Tuning a minibinder against a Roseibium DUF2493 protein

A methionine sits in the midst of this binding site, at the end of a loop that leads into a beta strand. Around it lie several leucines and a stretch of backbone open to hydrogen bonding. The target is a DUF2493 domain-containing protein from Roseibium, and its designed partner is a 77-residue minibinder.

Target sequence: MLNVIVTGGRDYDDGPFVSETLSKLHASRSGPITRLVNGGARGVDTFAKDWAIANGVQVVTVKADWDRFGKGAGPIRNREMAFGYPDSTLVAFPGNSGTKDMIQVALDHGMMILQYGEPANNEPDLFGGLRSSFAHV

Starting binder: MKKGPRIEAKKLDENRIYIEGSFFSSKTNREGLKFSTELSKSGVLEFLEFVLSVLDPDDPDEKAMMELIREFMKKLK

This is the structural model for those sequences.
Amino acid sequence: MLNVIVTGGRDYDDGPFVSETLSKLHASRSGPITRLVNGGARGVDTFAKDWAIANGVQVVTVKADWDRFGKGAGPIRNREMAFGYPDSTLVAFPGNSGTKDMIQVALDHGMMILQYGEPANNEPDLFGGLRSSFAHV
Amino acid sequence: MKKGPRIEAKKLDENRIYIEGSFFSSKTNREGLKFSTELSKSGVLEFLEFVLSVLDPDDPDEKAMMELIREFMKKLK
């Protein structure tokens, strides 16, 4: 059985890929997925939530409080997900700085991280620390 | 091609190891999976068993990654 936190870009538009990926995990030897935590944003979060509802998987939505925290709401919400659901595997799809923040938070919590669908590239990765959105291509 | 499967590890301190691996998917023409964690040595072995459990042995790219994972685990034991 597998509990997941899903993260990814607000502008990510490949919903079928998100659904196919989650279905593959759900059917894997580590499945089924029993709980899906998402940040309540458009894009990946919405695709993941819709998948969980369609498959009878428990959905937990942790929304950022933009009215209260402004620009800091996203990072605070990411930490709420990690602290509230520490028994989760992070499943990430392509995204921006908010997605990168969530990945780092998950690493800091000792979570297992699965990242899907990144474009092919030649970037260094193990000792690089940061990945530039404009890698040496 | 520079897109074969890879797995790398770095000792962060006396108690933690960062591990990372990835493979390229010829079916999607993008990275099929990148996996990572920061754990103890025994935690890393458990993590690699978990990664084996989510890969498909019938997909040639994923099978190659599984074989690399198994070889890496032998070296850790």
């Amino acid at each position: 059985m597998l509990n997941v936190i899903v993260t990814g870009g607000r502008d990510y538009d490949d919903g079928p890929f998100v659904s196919e990926t989650l279905s593959k995990l759900h059917a894997s030897r580590s499945g089924p997925i029993t709980r899906l935590v998402n940040g309540g944003a458009r894009g990946v979060d919405t695709f993941a939530k819709d998948w969980a509802i369609a498959n009878g998987v428990q959905v937990v939505t942790v929304k950022a409080d933009w009215d209260r925290f402004g620009k800091g709401a996203g990072p605070i919400r990411n930490r709420e997900m990690a602290f509230g659901y520490p028994d989760s595997t992070l499943v990430a799809f392509p995204g921006n700085s908010g997605t990168k923040d969530m990945i780092q938070v998950a690493l800091d919590h000792g979570m297992m991280i699965l990242q899907y669908g990144e474009p092919a590239n030649n970037e260094p990765d193990l000792f690089g620390g940061l990945r530039s959105s404009f890698a040496h291509v | 091609m520079k897109k074969g499967p890879r797995i790398e590890a770095k000792k962060l301190d006396e108690n933690r190891i960062y591990i990372e691996g990835s493979f390229f998917s010829s079916k999607t023409n993008r990275e099929g999976l990148k996996f990572s964690t920061e754990l103890s040595k025994s935690g890393v072995l458990e993590f690699l068993e978990f990664v084996l459990s989510v890969l498909d042995p019938d997909d040639p790219d994923e099978k190659a990654m599984m074989e690399l994972i198994r070889e890496f685990m032998k070296k850790l034991k």

All structures and effects on binding here are computed rather than measured, with each verdict reflecting how a structure prediction rates the interface.

At the start, the binder's third strand runs alongside the target's strand, pairing its backbone with target Ile113 and Gln115. The binder's first helix lays Phe47 and Phe50 against that methionine, Met112, and Val54 against target Leu25. Each mutant is made from the best design so far, the incumbent, and compared with it.

Mutant 1. Gly32→Leu/Val54→Ile ranks higher than the starting design and becomes the incumbent. On the binder's first helix, Ile54 keeps the valine's contact with target Leu25 and also reaches Ser28 and Leu114, suggesting that its extra carbon fills spare room. On the third strand, Leu32 only grazes target Gln115, Tyr116 and Gly117, as the glycine does. Elsewhere, binder Lys10 loses contact with target Phe127. This comparison alone cannot divide the credit between the two mutations.

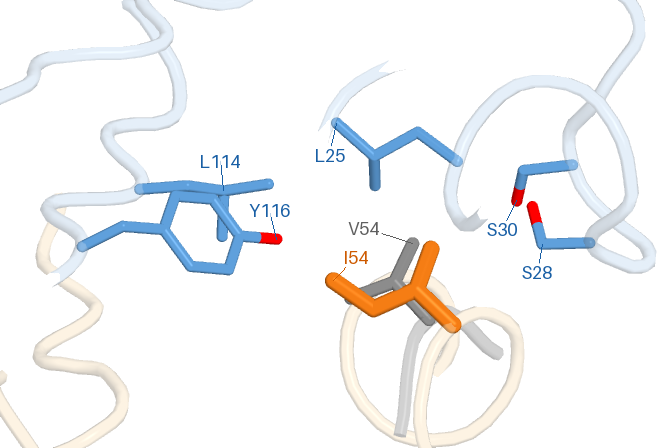
Val54→Ile near target Leu25, Ser28 and Leu114, with the old side chain in gray, the new one in orange and target residues in blue. Throughout, dashed lines are the polar contacts of just the one model drawn; some don't hold up in repeat predictions, and the text doesn't count them.

Mutant 2. Thr37→Leu is predicted to be severely damaging. Thr37, on the binder's third strand, hydrogen-bonds to the backbone of target Met111. Leucine is bulkier and has no hydroxyl to offer, which may explain the drop. The mutant cannot be placed reliably on the target, however, so its contacts are unknown.

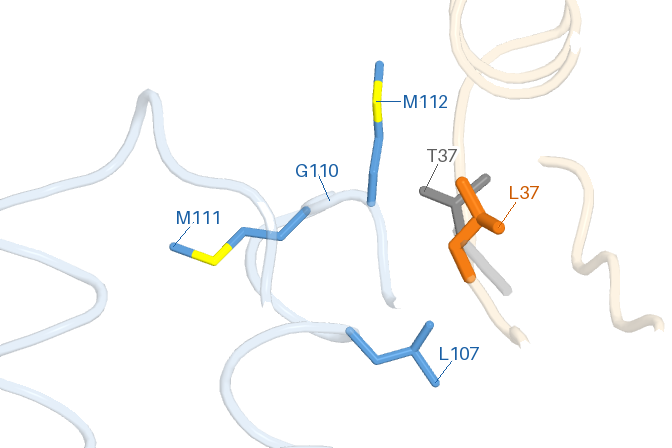
Thr37→Leu, with the mutant laid onto the earlier design's pose beside target Leu107, Gly110, Met111 and Met112.

Mutant 3. Phe47→Glu comes out far behind in the prediction. This first-helix position rests against target Met112 with either side chain. Binder Phe35, Thr37 and Val51 now touch the methionine too, while binder Leu39 leaves target Gly110. The likely problem is chemical: an aromatic ring suits methionine's nonpolar side chain, whereas a carboxylate gives up water there and gets little in return.

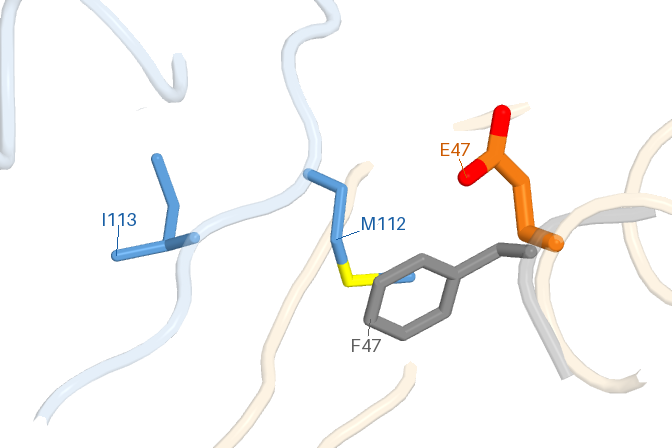
Phe47→Glu beside target Met112 and Ile113.

Mutant 4. Leu33→Lys/Phe47→Tyr is far inferior by the score. On the third strand, Leu33 nestles against target Leu114 and Tyr116. Lys33 gives up that packing and makes a backbone hydrogen bond with target Gln115. Tyr47 stays on target Met112 and adds a hydrogen bond to the backbone of Ile113, and the binder shifts. Losing the leucine's nonpolar contacts is a plausible cost, but either mutation could be responsible.

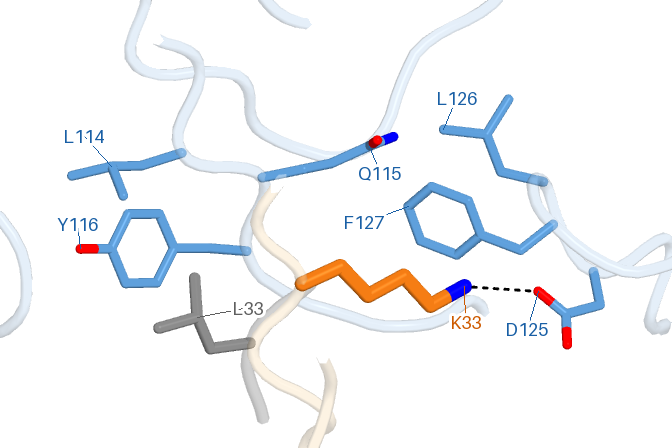
Leu33→Lys with target Leu114, Gln115 and Tyr116, and the stretch from Asp125 to Phe127.

Mutant 5. Asn29→Gly is predicted to be advantageous and is carried forward. Neither residue at this binder loop position keeps a steady hold on the target, so contacts do not explain the gain. Glycine allows backbone angles that are difficult for most residues, and it may ease the turn leading into the third strand.

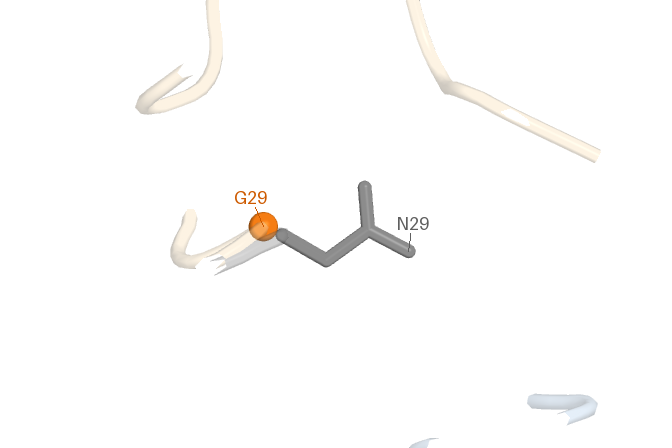
Asn29→Gly, with the old binder laid onto the new pose and no target residue close enough to draw.

Mutant 6. With Arg30→His, the ranking hardly moves, and the incumbent stays. In the same binder loop, Arg30 leans on target Glu118, while His30 just brushes target Ala120 in a shifted pose. The arginine's contact apparently adds little.

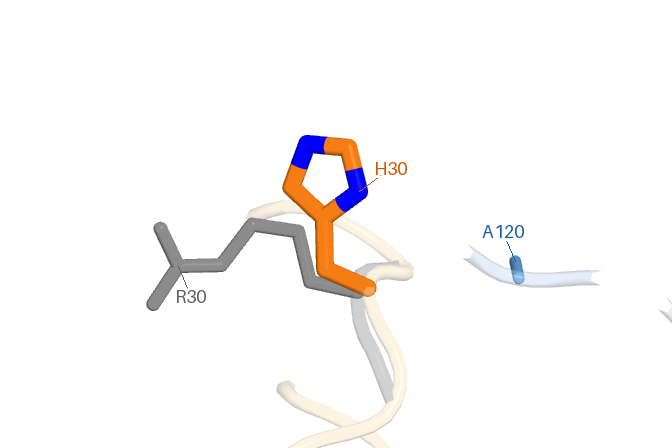
Arg30→His near target Ala120, with the old binder overlaid on the new pose.

Mutant 7. Glu62→Gln is predicted to be tolerated, ranking about level, and is not kept. Removing the charge from this second-helix residue ends its salt bridge with target Lys24 and leaves it without a regular partner. The binder repositions, and its Leu76 meets target Val137. Either the salt bridge is worth little, as is common for pairs exposed to water, or the rearrangement makes up for it.

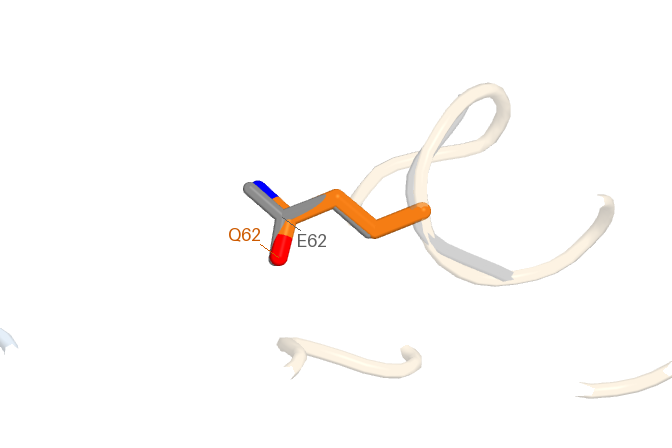
Glu62→Gln, with the old binder overlaid on the new pose and no target residue near enough to show.

Mutant 8. Ile54→Val ranks much lower. Valine still touches target Leu25 and Leu114 but no longer reaches Ser28. This reversal isolates one half of the first mutant and shows that the isoleucine matters in the incumbent. A single extra carbon probably gives the first helix a closer fit against this part of the target.

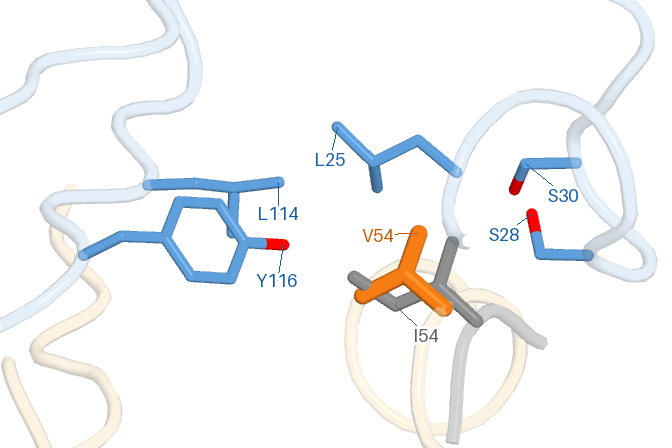
Ile54→Val among target Leu25, Ser28, Ser30, Leu114 and Tyr116.

Mutant 9. Leu32→Phe comes out behind in the prediction. Where Leu32 only skims the target, Phe32 makes a backbone hydrogen bond with target Gly117 and lies against Glu118. The pose changes, and binder Arg30 gains a salt bridge with target Asp14. The added contacts do not account for the decline, though the large ring may push the binder into a less favorable position overall.

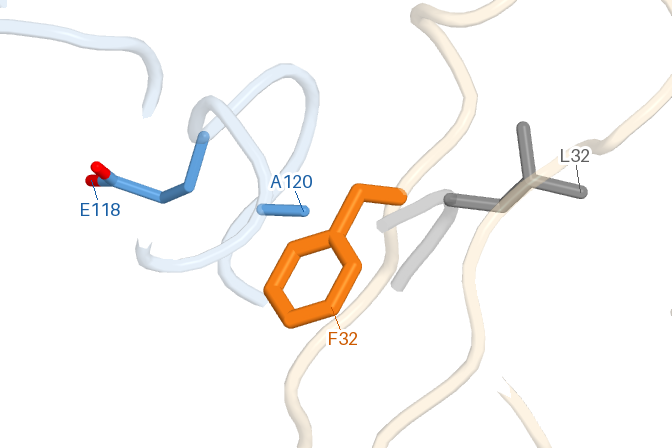
Leu32→Phe near target Glu118 and Ala120.

Mutant 10. The charge reversal Glu31→Arg is inferior by the score. In the loop before the third strand, Glu31 has a hydrogen bond involving backbone with target Glu118. Arg31 instead bonds to the backbone of target Gly117, touches Pro119 and forms a salt bridge with Glu123. Binder Glu20 picks up target Phe127, but binder Leu39 loses target Gly110. Perhaps the gains at one end of the strand disturb the fit at the other.

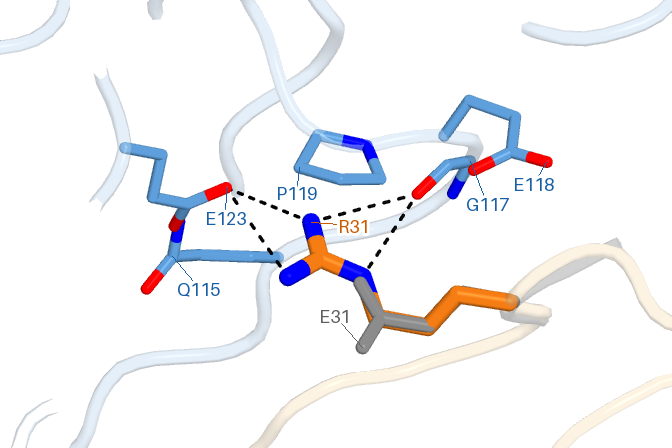
Glu31→Arg with target Gly117, Glu118, Pro119 and Glu123, the old binder superimposed on the new pose.

Mutant 11. Phe35→Lys/Phe50→Met ranks far below the incumbent. Phe50 sits among target Leu2, Ser30, Thr89, Met112 and Leu114, and Met50 retains only Met112. On the third strand, Lys35 exchanges the phenylalanine's faint contact with target Ile113 and Leu114 for packing on Met112 and a hydrogen bond to the Gly110 backbone. The binder moves and finds new contacts through its Arg6, Thr28 and Arg30, but its backbone pairing with target Ile113 and Gln115 breaks, and its Leu33 leaves target Tyr116. Disruption of the central interface probably explains the fall, although the two mutations cannot be separated here.

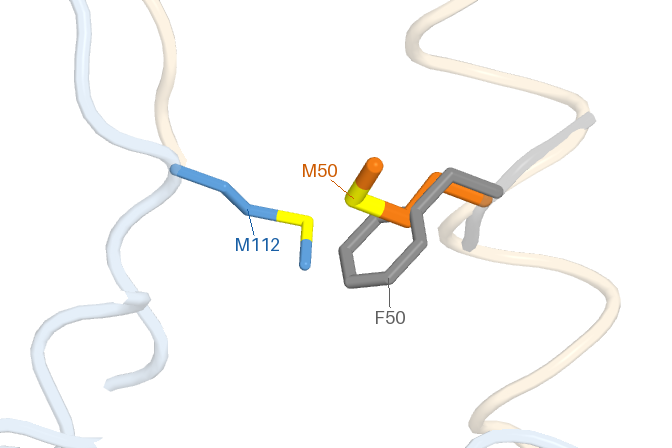
Phe50→Met beside target Met112, with the old binder laid onto the new pose.

Mutant 12. On its own, Phe35→Leu is predicted to be highly damaging. Both side chains make only glancing contact with target Ile113 and Leu114, so direct contacts offer no explanation, yet the pose shifts. One inference is that the ring braces the binder's own fold and holds the third strand in place. That would also fit the poor result of the mutant carrying Lys35.

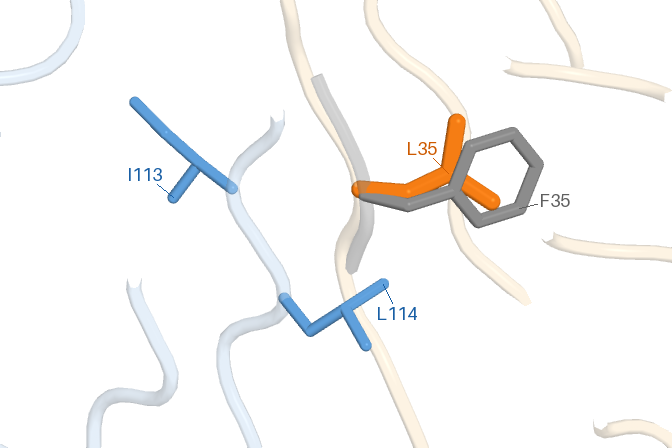
Phe35→Leu near target Ile113 and Leu114, with the old binder overlaid on the new pose.

Mutant 13. Leu32→Asp ranks lower. Like leucine, aspartate stays at the fringe of target Gln115, Tyr116 and Gly117, although the binder settles differently. The local contacts do not explain the loss. With both phenylalanine and aspartate behind, a medium-sized nonpolar side chain may best preserve the geometry at the start of the third strand.

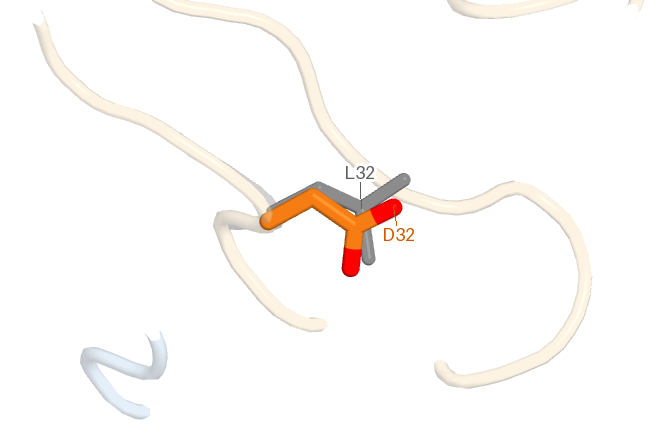
Leu32→Asp, with the old binder superimposed on the new pose and no target residue close enough to draw.

Mutant 14. Leu39→Lys comes out ahead in the prediction and takes over as the incumbent. At the far end of the third strand, Leu39 rests on target Gly110, whereas Lys39 hydrogen-bonds to that glycine's backbone as the pose adjusts. A loop glycine offers little nonpolar surface but leaves its backbone accessible, so a flexible hydrogen-bond donor may be the more suitable partner.

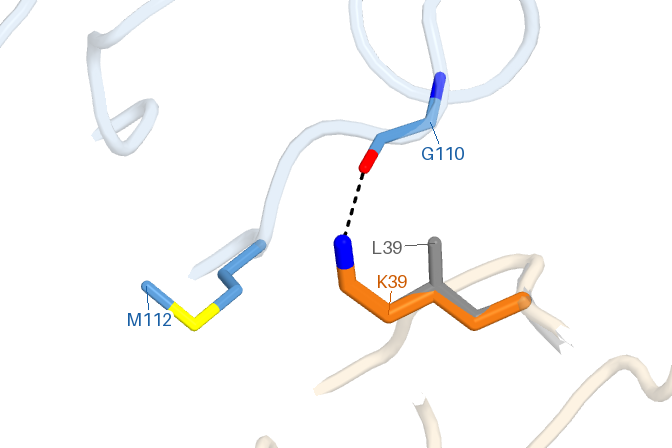
Leu39→Lys beside target Gly110 and Met112, with the old binder laid onto the new pose.

Mutant 15. By the score, Glu71→Asp is about even with the incumbent, so glutamate stays. This second-helix position has no lasting contact with the target in either form. Shortening the side chain while keeping its charge seems to matter little here.

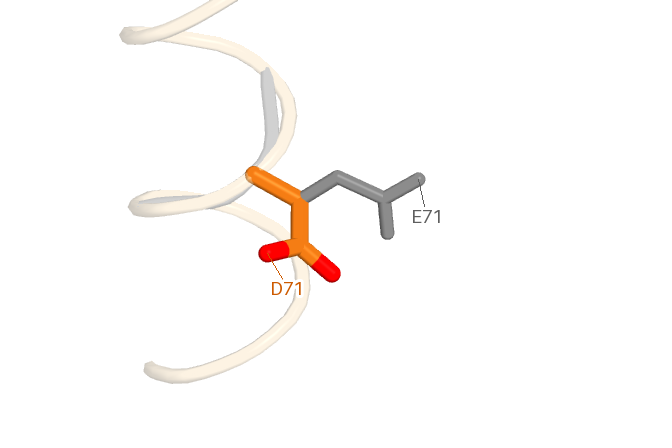
Glu71→Asp, with the old binder overlaid on the new pose and no target residue within drawing range.

Mutant 16. Glu8→Thr/Phe50→Trp falls far behind in the prediction. Position 8, on the binder's first strand, has no consistent target partner before or after. Trp50 keeps the phenylalanine's neighbors and adds a hydrogen bond to target Ser30. The binder shifts, however: its Ser53 loses a backbone hydrogen bond with target Arg29, and its Ile54 leaves target Ser28. The larger ring may pry the end of the helix away, though a contribution from Thr8 cannot be excluded.

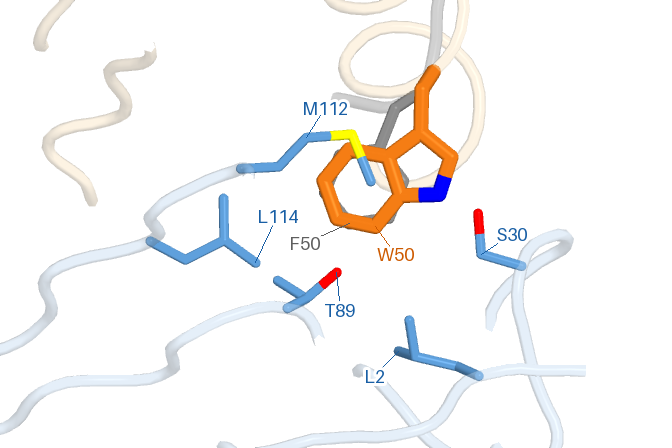
Phe50→Trp among target Leu2, Ser30, Thr89, Met112 and Leu114.

Mutant 17. Ala9→Thr leaves the ranking essentially unchanged and is not carried forward. Neither residue at this first-strand position steadily engages the target. Threonine is generally comfortable in strands, which may be why it is tolerated despite a change in pose.

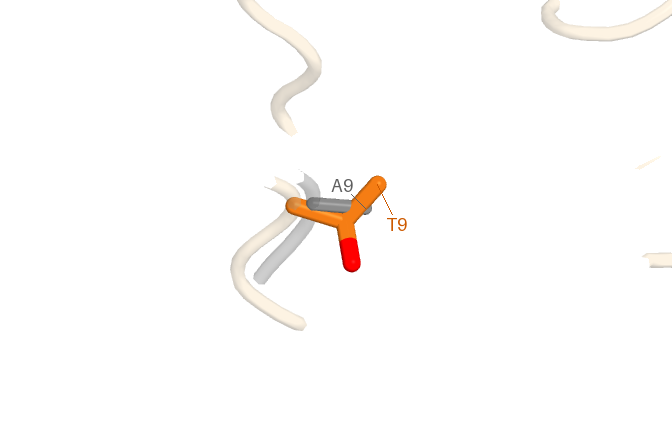
Ala9→Thr, with the old binder superimposed on the new pose and no target residue near enough to show.

Mutant 18. Leu68→Tyr/Glu71→Thr is predicted to be roughly neutral, and the incumbent stands. Both positions lie on the binder's second helix and lack persistent target contacts before and after. The pose moves, but this part of the helix appears to accommodate the pair.

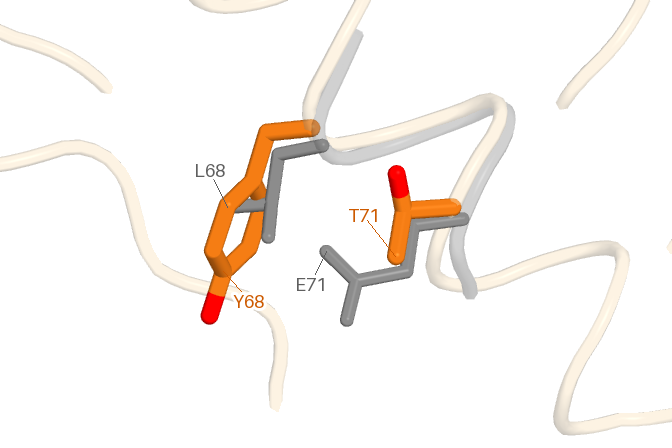
Leu68→Tyr/Glu71→Thr, with the old binder laid onto the new pose and no target residue close enough to draw.

The best design overall is mutant 14, which carries Asn29→Gly/Gly32→Leu/Leu39→Lys/Val54→Ile. It ranks far higher than the start, and its interface is predicted with confidence.

Final binder: MKKGPRIEAKKLDENRIYIEGSFFSSKTGRELLKFSTEKSKSGVLEFLEFVLSILDPDDPDEKAMMELIREFMKKLK

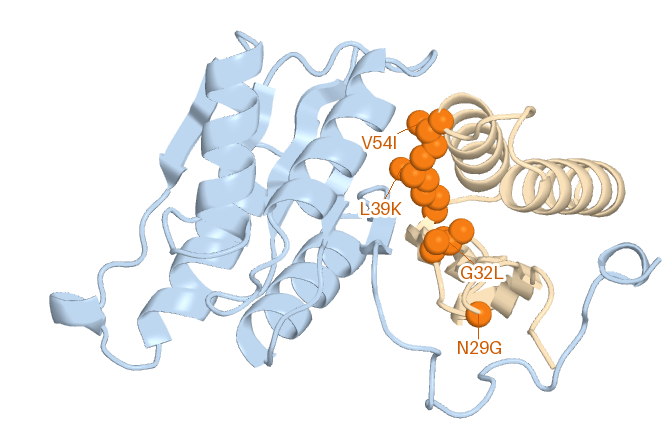
The whole final complex, with the target in pale blue, the binder in pale orange and the side chains that differ from the start as orange spheres.

Against this target, the predictions favor a paired strand with closely fitted nonpolar packing beside it. Binder Lys34 and Ser36 supply backbone hydrogen bonds to target Gln115 and Ile113, while binder Leu33 covers target Leu114 and Tyr116. Where the strand meets the target's loop, hydrogen-bonding residues do better than leucine: binder Thr37 for the backbone of target Met111, and binder Lys39 for that of target Gly110.

On the binder's first helix, the favored arrangement has Phe47 on target Met112, Phe50 in the patch around target Leu2, Met112 and Leu114, and Ile54 spanning target Leu25, Ser28 and Leu114. The predictions also prefer binder Gly29, Leu32 and Phe35, which touch the target lightly at most and may act through the binder's shape.

In the binder, they disfavor a negative charge at 47, valine at 54, leucine at 35, arginine at 31, and phenylalanine or aspartate at 32. Replacing Leu33 or Phe50 also looks risky, though that evidence comes only from double mutants. Above all, they favor keeping the strand pairing and helix packing intact over adding salt bridges around the edge.